# Tuning an antibody against a DUF4926 protein

Our target is a DUF4926 domain-containing protein from Eubacteriales.

Target sequence: MYEELQVVKATKNLSDKVKMGCIGTILYVYFEEKRGYEVEFVNDDYETLDILTVGETDIEIVENNMR

Starting antibody Fv, numbered sequentially along each chain: VH: QVQLVQSGAEVKKPGSSVKVSCKASGGDFSGYAIGWVRQAPGQGLEWVGSVLPTLGITNYARKFQGRVTITADKSSNIAYMELTSLRFEDTAVYYCARGEAFILLASLKVIQHEMDVWGQGTTVTVSS VL: QSALTQPPSASGSPGQSVTISCTGTYNNIGRHNFVSWYQQHAGKVPKLMIFEVSKRASGVPDRFSGSKSGNTASLTVSGLQAEDEADYYCSSFDSSVLGLVFGGGTKLTVL

This is the structural model for those sequences.
């Protein structure tokens, strides 16, 4: 289970703009029946690539650095 | 519980500006965003913009960028929407509404995604 | 033009069920779970009924339910009562414009 502001990476291609390994930050956690995450994915220049709702298996923690 | 109380009705001429206030009573903004939604006569709801009072971070609908400024004074629990260069089509009831939000960290924009407490509305009439 | 498409009207008899649709795109309803529904009685302020697709706001009866499939969200009102006669608006976050978008509204009439 993940929390807001955790830095994650995509475990698979999630959109045309977000490929496996792409870095993002969890902005919102959906609770209850379907736990999901709203993630802002960025490029190497810290520019937004995409904002996606993803499931727990679509992402993994890169480093447990809380902001 | 928390109530949002808005300033009174305004009659304005084209080309002028209006500033509407929205005060929280019975509580404070408490980390919620304050959004502004308008409704022209006989029409639907249209989002104007939002502010997160705790950080002063805003987000405006593209249609209003350049004409709208949304601010908040968290010490007084008042949010404001100022709309400039008024046109006849800006005639509407303007609501403030609080709700949950998150922040886009790369662009520093507030994303208000629901509105659970609404103000009573402020009628703005633009006529010559 | 509204970013989300709703039928302009819907109707049902007391006790029946009515479903109001809200069709958007992949960039709003399709890939985000920030769909809300608002009820507005004539001359009144909007009231939040449903948020996050299917969660009922505090005090909203369980005969109001929300769901989505693909790019279409739905509000279902079961056991229709006269007091349900109102305008209903959907909204969603839209990541292509980084903002909140609304449907054009549906006038629900209880016959």
């Amino acid at each position: 289970m993940y929390e807001e502001l955790q830095v994650v990476k995509a475990t698979k291609n999630l959109s045309d703009k977000v490929k496996m390994g792409c870095i993002g930050t969890i902005l919102y956690v959906y609770f209850e029946e379907k736990r999901g995450y709203e993630v802002e994915f960025v490029n190497d220049d810290y520019e937004t690539l995409d904002i996606l709702t993803v499931g727990e298996t679509d992402i993994e923690i890169v480093e447990n650095n809380m902001r | 519980q928390v109530q949002l109380v808005q300033s009174g009705a305004e009659v304005k001429k084209p080309g002028s500006s209006v500033k509407v206030s929205c005060k929280a009573s019975g509580g404070d903004f408490s980390g919620y965003a304050i959004g502004w939604v308008r409704q022209a006569p006989g029409q639907g709801l249209e989002w104007v913009g939002s502010v997160l009072p705790t950080l002063g971070i805003t987000n405006y609908a593209r249609k209003f960028q350049g004409r709208v400024t949304i601010t908040a004074d968290k010490s007084s629990n008042i949010a404001y929407m100022e709309l400039t260069s008024l046109r006849f089509e800006d005639t509407a009831v303007y609501y403030c509404a609080r709700g949950e939000a998150f922040i886009l960290l790369a662009s520093l924009k507030v994303i208000q995604h629901e509105m659970d407490v609404w103000g009573q509305g402020t009628t703005v009439t633009v006529s010559s | 033009q509204s970013a989300l498409t709703q039928p302009p009207s819907a109707s049902g008899s007391p006790g029946q069920s009515v479903t109001i649709s809200c069709t958007g795109t992949y960039n709003n309803i399709g890939r985000h779970n920030f769909v809300s529904w608002y009820q507005q009685h004539a001359g009144k302020v909007p009231k939040l009924m449903i948020f996050e697709v299917s969660k009922r706001a505090s005090g909203v009866p369980d005969r109001f339910s929300g769901s989505k499939s693909g790019n279409t969200a739905s509000l279902t009102v079961s056991g229709l009562q006269a007091e349900d006669e109102a305008d209903y608006y959907c909204s969603s976050f839209d990541s292509s414009v980084l903002g909140l978008v609304f449907g054009g509204g549906t006038k629900l009439t209880v016959l």

All structures here are modeled, and the effects on binding are estimates that no experiment has tested.

## 1. L:Arg31

Let's change L:arginine 31 to asparagine. H: and L: mark the antibody's heavy and light chains, and unprefixed residues are the target's. This CDR-L1 arginine forms a salt bridge with Asp50, rests against Leu52 and hydrogen-bonds through its backbone to Thr53.

The variant is predicted to bind better and becomes the parent, our best design so far. Asparagine gives up the salt bridge, keeps the other contacts and hydrogen-bonds to the Ile51 backbone. A short polar side chain may suit this strand better than a long, flexible one.

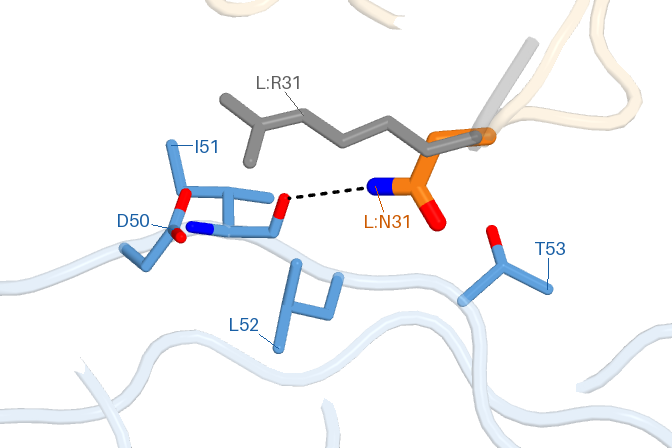
L:Arg31 to asparagine beside Asp50, Ile51, Leu52 and Thr53, with the old side chain gray, the new one orange and the target blue. Each close-up shows one of several predicted models, with close polar atoms joined by dashes; the text counts only contacts that most of the models share.

## 2. L:Asn33 and L:Phe34

Now take L:asparagine 33 to valine and L:phenylalanine 34 to threonine. The asparagine touches Tyr30 and makes a backbone hydrogen bond to it, while the phenylalanine lies against Tyr28, Tyr30 and Glu38.

Together they are predicted to impair binding. Valine touches Tyr30 and Thr53 without that hydrogen bond, and threonine reaches only Tyr30. Adjacent beta-branched residues may strain the loop, but we cannot separate their effects.

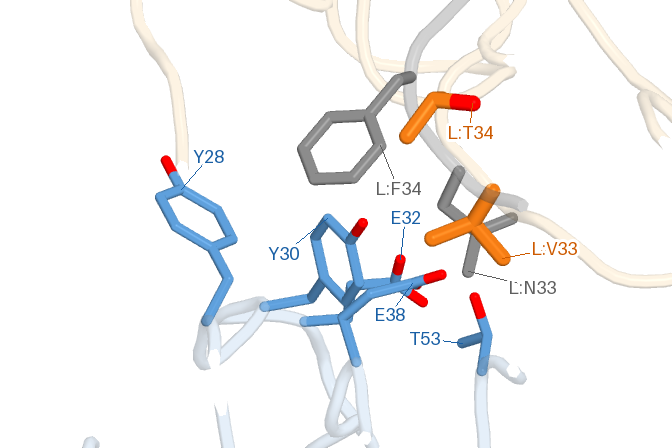
L:Asn33 to valine and L:Phe34 to threonine, with Tyr28, Tyr30, Glu32, Glu38 and Thr53.

## 3. H:Leu104

Over in CDR-H3, we change H:leucine 104 to histidine. The leucine sits against Glu40 and Ile51.

This is a far poorer predicted binder, and the complex cannot be placed with confidence. Presumably a polar ring is a bad substitute for leucine beside the hydrophobic Ile51.

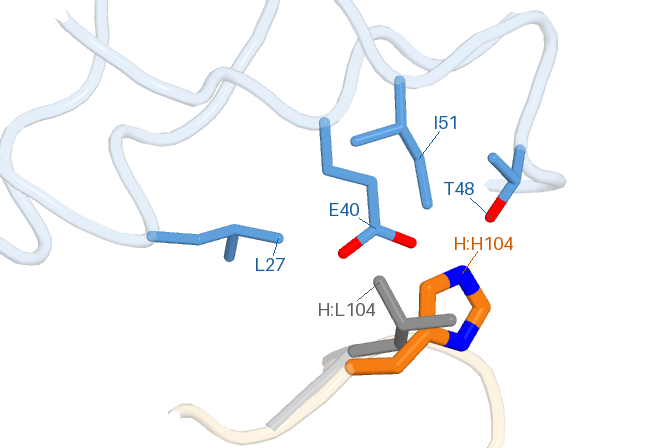
H:Leu104 to histidine, with Leu27, Glu40, Thr48 and Ile51.

## 4. L:Tyr26

What about L:tyrosine 26 to glutamine? The tyrosine only grazes Leu52.

The mutation is predicted to impair binding. Glutamine finds no lasting contact, and the hydrogen bond to the Ile51 backbone passes from L:Asn31 to L:His32. The tyrosine may help shape CDR-L1, though the contacts leave the reason unclear.

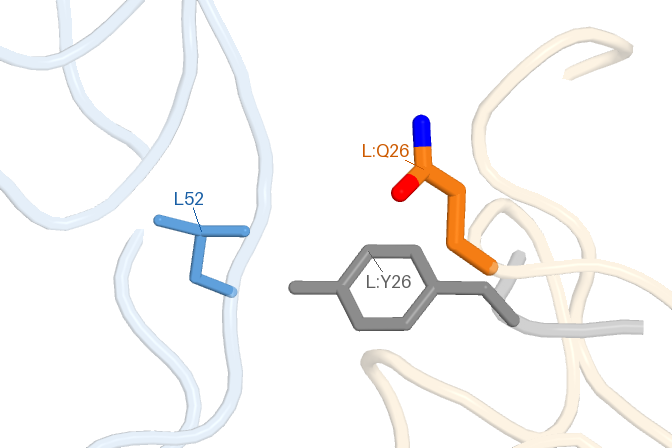
L:Tyr26 to glutamine, shown with Leu52.

## 5. H:Ile103 and L:Asn33

Here we pair H:isoleucine 103 to valine with L:asparagine 33 to proline. The isoleucine brushes Leu27, and the asparagine has its packing and backbone hydrogen bond with Tyr30.

The pair is predicted to improve binding, so both join the parent. Valine still just brushes Leu27, while proline nestles against Tyr30 and Thr53. The hydrogen bond to Tyr30 goes, as do L:Asn31's bond to Ile51 and L:Phe34's contact with Tyr30. Proline might steady the loop, but neither mutation can claim the credit alone.

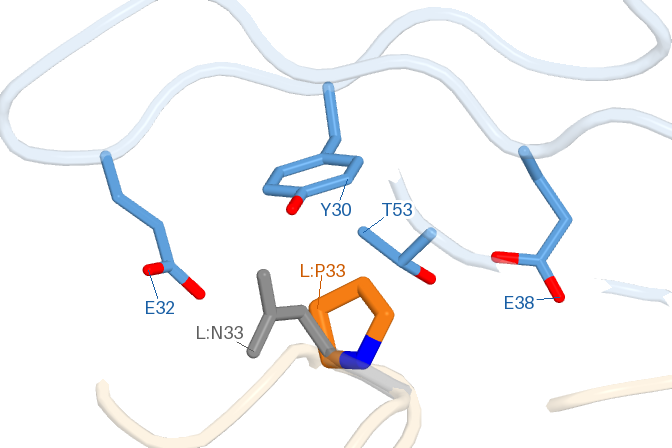
L:Asn33 to proline, with Tyr30, Glu32, Glu38 and Thr53.

## 6. H:Leu104

Consider H:leucine 104 to isoleucine, at the position touching Glu40 and Ile51.

The variant is predicted to bind worse. Isoleucine keeps Ile51 but loses Glu40, and nearby H:Ser107 loses its hydrogen bond to Thr48. Since these side chains are isomers, shape seems to matter as well as hydrophobicity.

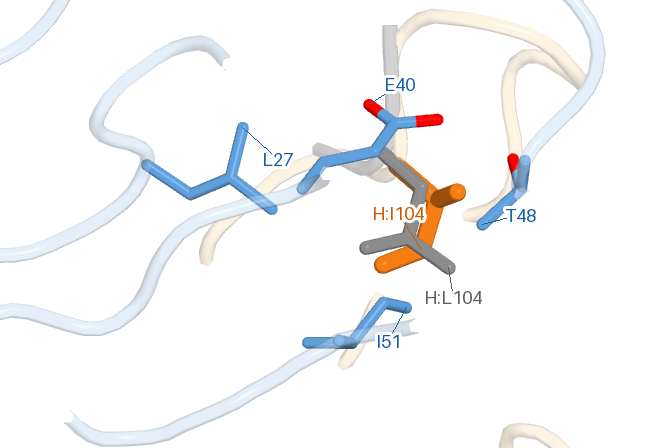
H:Leu104 to isoleucine, with Leu27, Glu40, Thr48 and Ile51.

## 7. H:Phe102 and H:Leu104

Next come H:phenylalanine 102 to leucine and H:leucine 104 to asparagine. The phenylalanine spans Leu27, Tyr28 and Glu38, and the original leucine meets Glu40 and Ile51.

We get a much poorer predicted binder, with no reliable binding arrangement. Removing a ring while making its neighbor polar probably weakens the hydrophobic center of the interface.

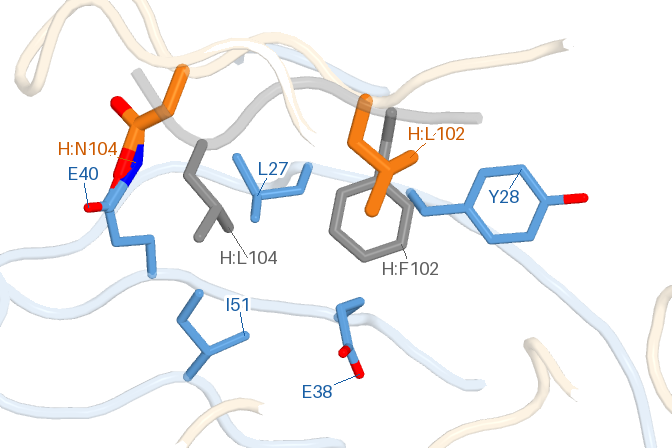
H:Phe102 to leucine and H:Leu104 to asparagine, with Leu27, Tyr28, Glu38, Glu40 and Ile51.

## 8. H:Phe102

Suppose we take H:phenylalanine 102 to tryptophan, enlarging the ring that covers Leu27, Tyr28 and Glu38.

This is predicted to impair binding severely. Tryptophan touches the same residues, so the contacts don't explain it. Perhaps the larger ring fits only with strain.

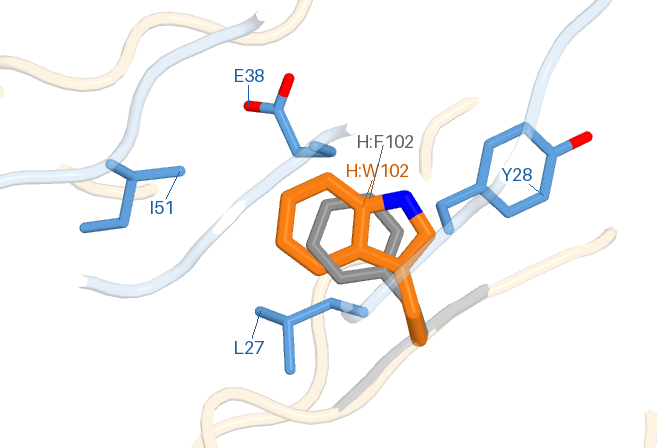
H:Phe102 to tryptophan, with Leu27, Tyr28, Glu38 and Ile51.

## 9. H:Phe102

At that same patch of Leu27, Tyr28 and Glu38, we try H:phenylalanine 102 to leucine by itself.

It is predicted to bind worse. Leucine retains Leu27 and Tyr28 but misses Glu38, while H:His113 leaves Tyr28 and L:Pro33 leaves Thr53. It probably underfills the site. The setback is milder than in variant 7, suggesting that asparagine at H:104 added its own penalty there.

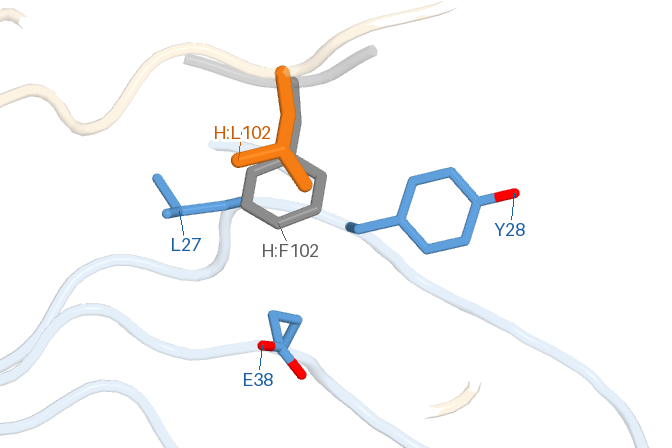
H:Phe102 to leucine, with Leu27, Tyr28 and Glu38.

## 10. L:Phe34

Back in CDR-L1, we change L:phenylalanine 34 to alanine. In the current parent, this ring touches Tyr28 and Glu38.

The result is a better predicted binder, and we carry it forward. Alanine touches Tyr30 instead, and L:Asn31 gains packing against Thr53. Removing bulk may let the loop settle closer. Threonine also shrank this position in variant 2, but it is branched and had valine rather than proline beside it.

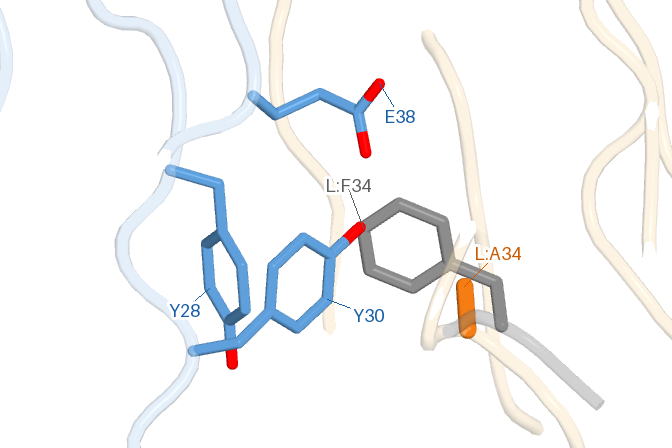
L:Phe34 to alanine, with Tyr28, Tyr30 and Glu38.

## 11. H:Ser107 and L:His32

Now combine H:serine 107 to asparagine with L:histidine 32 to valine. The serine hydrogen-bonds to Glu40 and Thr48, with its backbone also engaging Glu40. The histidine hydrogen-bonds to Glu38 and Thr53 and leans on Ile51 and Leu52.

This variant is predicted to bind far worse, and its position on the target is uncertain. Valine cannot make side-chain hydrogen bonds, and asparagine may be too large for serine's place. Either or both could be responsible.

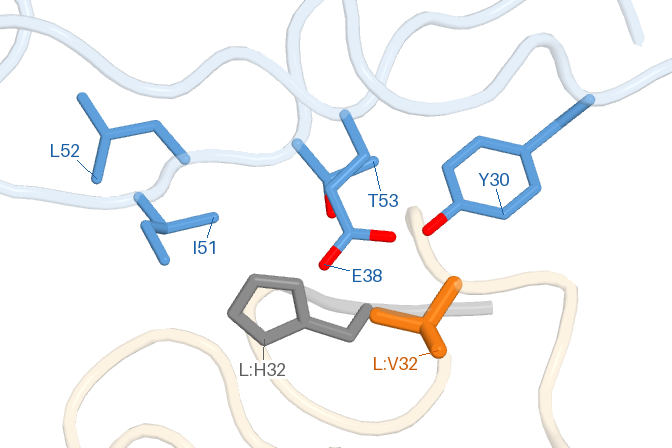
L:His32 to valine, with Tyr30, Glu38, Ile51, Leu52 and Thr53.

## 12. H:Ile34

In CDR-H1, we take H:isoleucine 34 to valine. The isoleucine has no persistent contact with the target.

Predicted binding is essentially unchanged, and the parent stays. Valine makes no steady contact either, although L:Ser95 now touches Ile51. A conservative change away from the interface plausibly matters little.

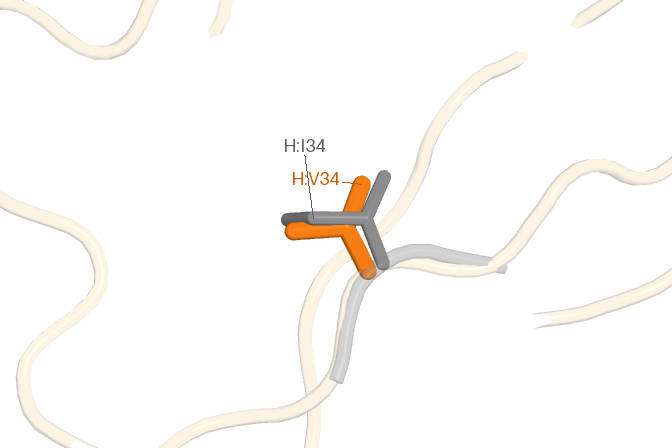
H:Ile34 to valine, with no target residue near enough to draw.

## 13. H:Phe102

How about H:phenylalanine 102 to lysine? Recall that the ring contacts Leu27, Tyr28 and Glu38.

The mutation is predicted to impair binding greatly, and no dependable model of the complex emerges. Lysine could in principle pair with Glu38, but a flexible, charged chain likely cannot replace the ring against Leu27 and Tyr28.

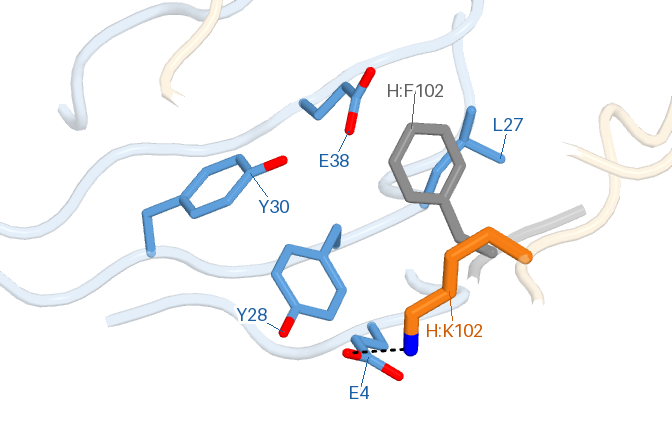
H:Phe102 to lysine, with Glu4, Leu27, Tyr28, Tyr30 and Glu38.

## 14. H:Leu105 and L:Asn31

Take H:leucine 105 to proline together with L:asparagine 31 to glycine. The leucine touches Leu27 and makes a backbone hydrogen bond to Glu40. The asparagine holds Thr53 through packing and hydrogen bonds.

They give a far poorer predicted binder that the modeling cannot position reliably. Proline lacks the backbone NH to donate to Glu40, and glycine may loosen CDR-L1. We cannot tell which matters more.

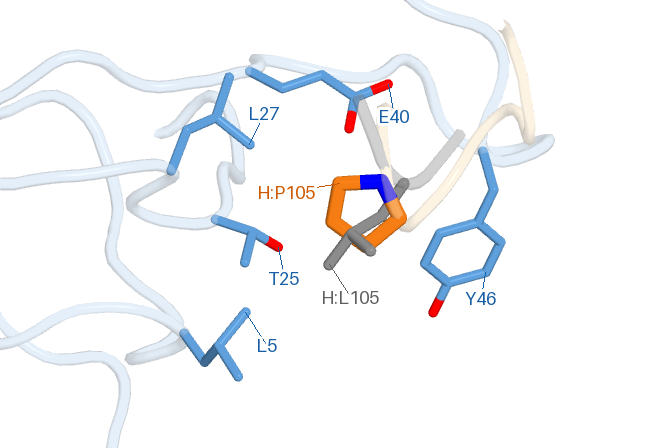
H:Leu105 to proline, with Leu5, Thr25, Leu27, Glu40 and Tyr46.

## 15. H:Phe102

We change H:phenylalanine 102 to isoleucine, again replacing the ring over Leu27, Tyr28 and Glu38.

The variant is predicted to bind worse. Isoleucine reaches only Tyr28. H:His113 picks up hydrogen bonds to Tyr30 and Glu38, but L:His32 loses its bond to Glu38 and L:Asn31 loses part of its hold on Thr53. Like leucine, isoleucine seems unable to fill a site suited to a flat ring.

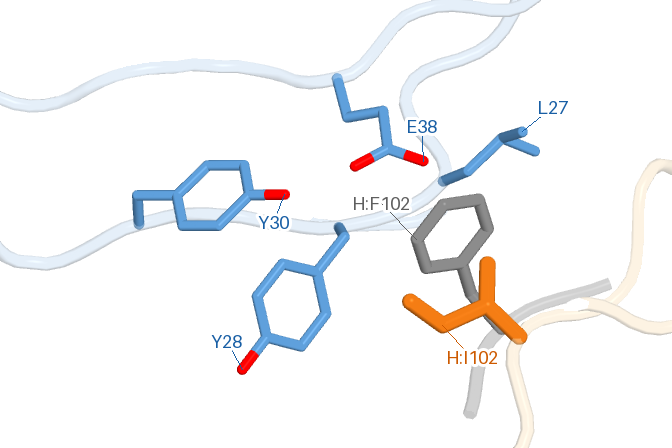
H:Phe102 to isoleucine, with Leu27, Tyr28, Tyr30 and Glu38.

## What this target wants

Our best design is variant 10, which carries H:Val103, L:Asn31, L:Pro33 and L:Ala34. It is predicted to bind far better than the starting antibody, with a confidently modeled interface.

Its sequence: VH: QVQLVQSGAEVKKPGSSVKVSCKASGGDFSGYAIGWVRQAPGQGLEWVGSVLPTLGITNYARKFQGRVTITADKSSNIAYMELTSLRFEDTAVYYCARGEAFVLLASLKVIQHEMDVWGQGTTVTVSS VL: QSALTQPPSASGSPGQSVTISCTGTYNNIGNHPAVSWYQQHAGKVPKLMIFEVSKRASGVPDRFSGSKSGNTASLTVSGLQAEDEADYYCSSFDSSVLGLVFGGGTKLTVL

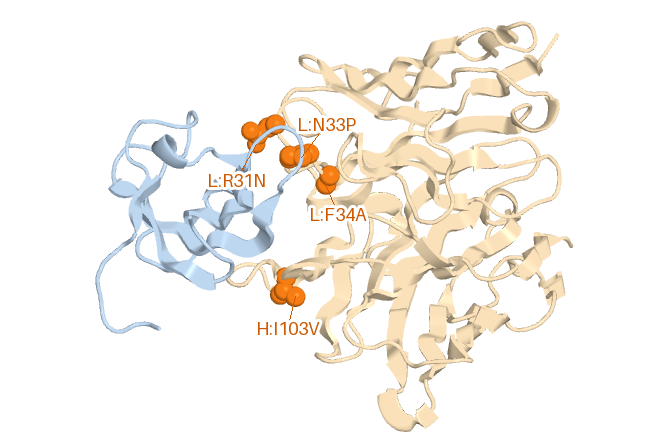
The final complex, with the target pale blue, the antibody pale orange and the mutated side chains as orange spheres.

In CDR-H3, the predictions favor precisely shaped hydrophobic side chains on the target's strands: H:Phe102 over Leu27, Tyr28 and Glu38, and H:Leu104 against Ile51. They also support keeping H:Leu105, H:Ala106 and H:Ser107, whose backbones hydrogen-bond to Glu40, though none was changed alone.

In CDR-L1, they favor compact residues, with L:Asn31 at Thr53, and L:Pro33 and L:Ala34 at Tyr30. The proline was only tested alongside H:Val103. L:His32 appears worth keeping for its hydrogen bonds to Glu38 and Thr53, as does L:Tyr26 despite its slight contact. The salt bridge to Asp50 looks dispensable.

The predictions advise against a larger ring, an aliphatic chain or a positive charge at H:102, and against polar or beta-branched replacements at H:104. Be wary, too, of mutations that disrupt the hydrogen bonds around Glu38, Glu40 and Thr53.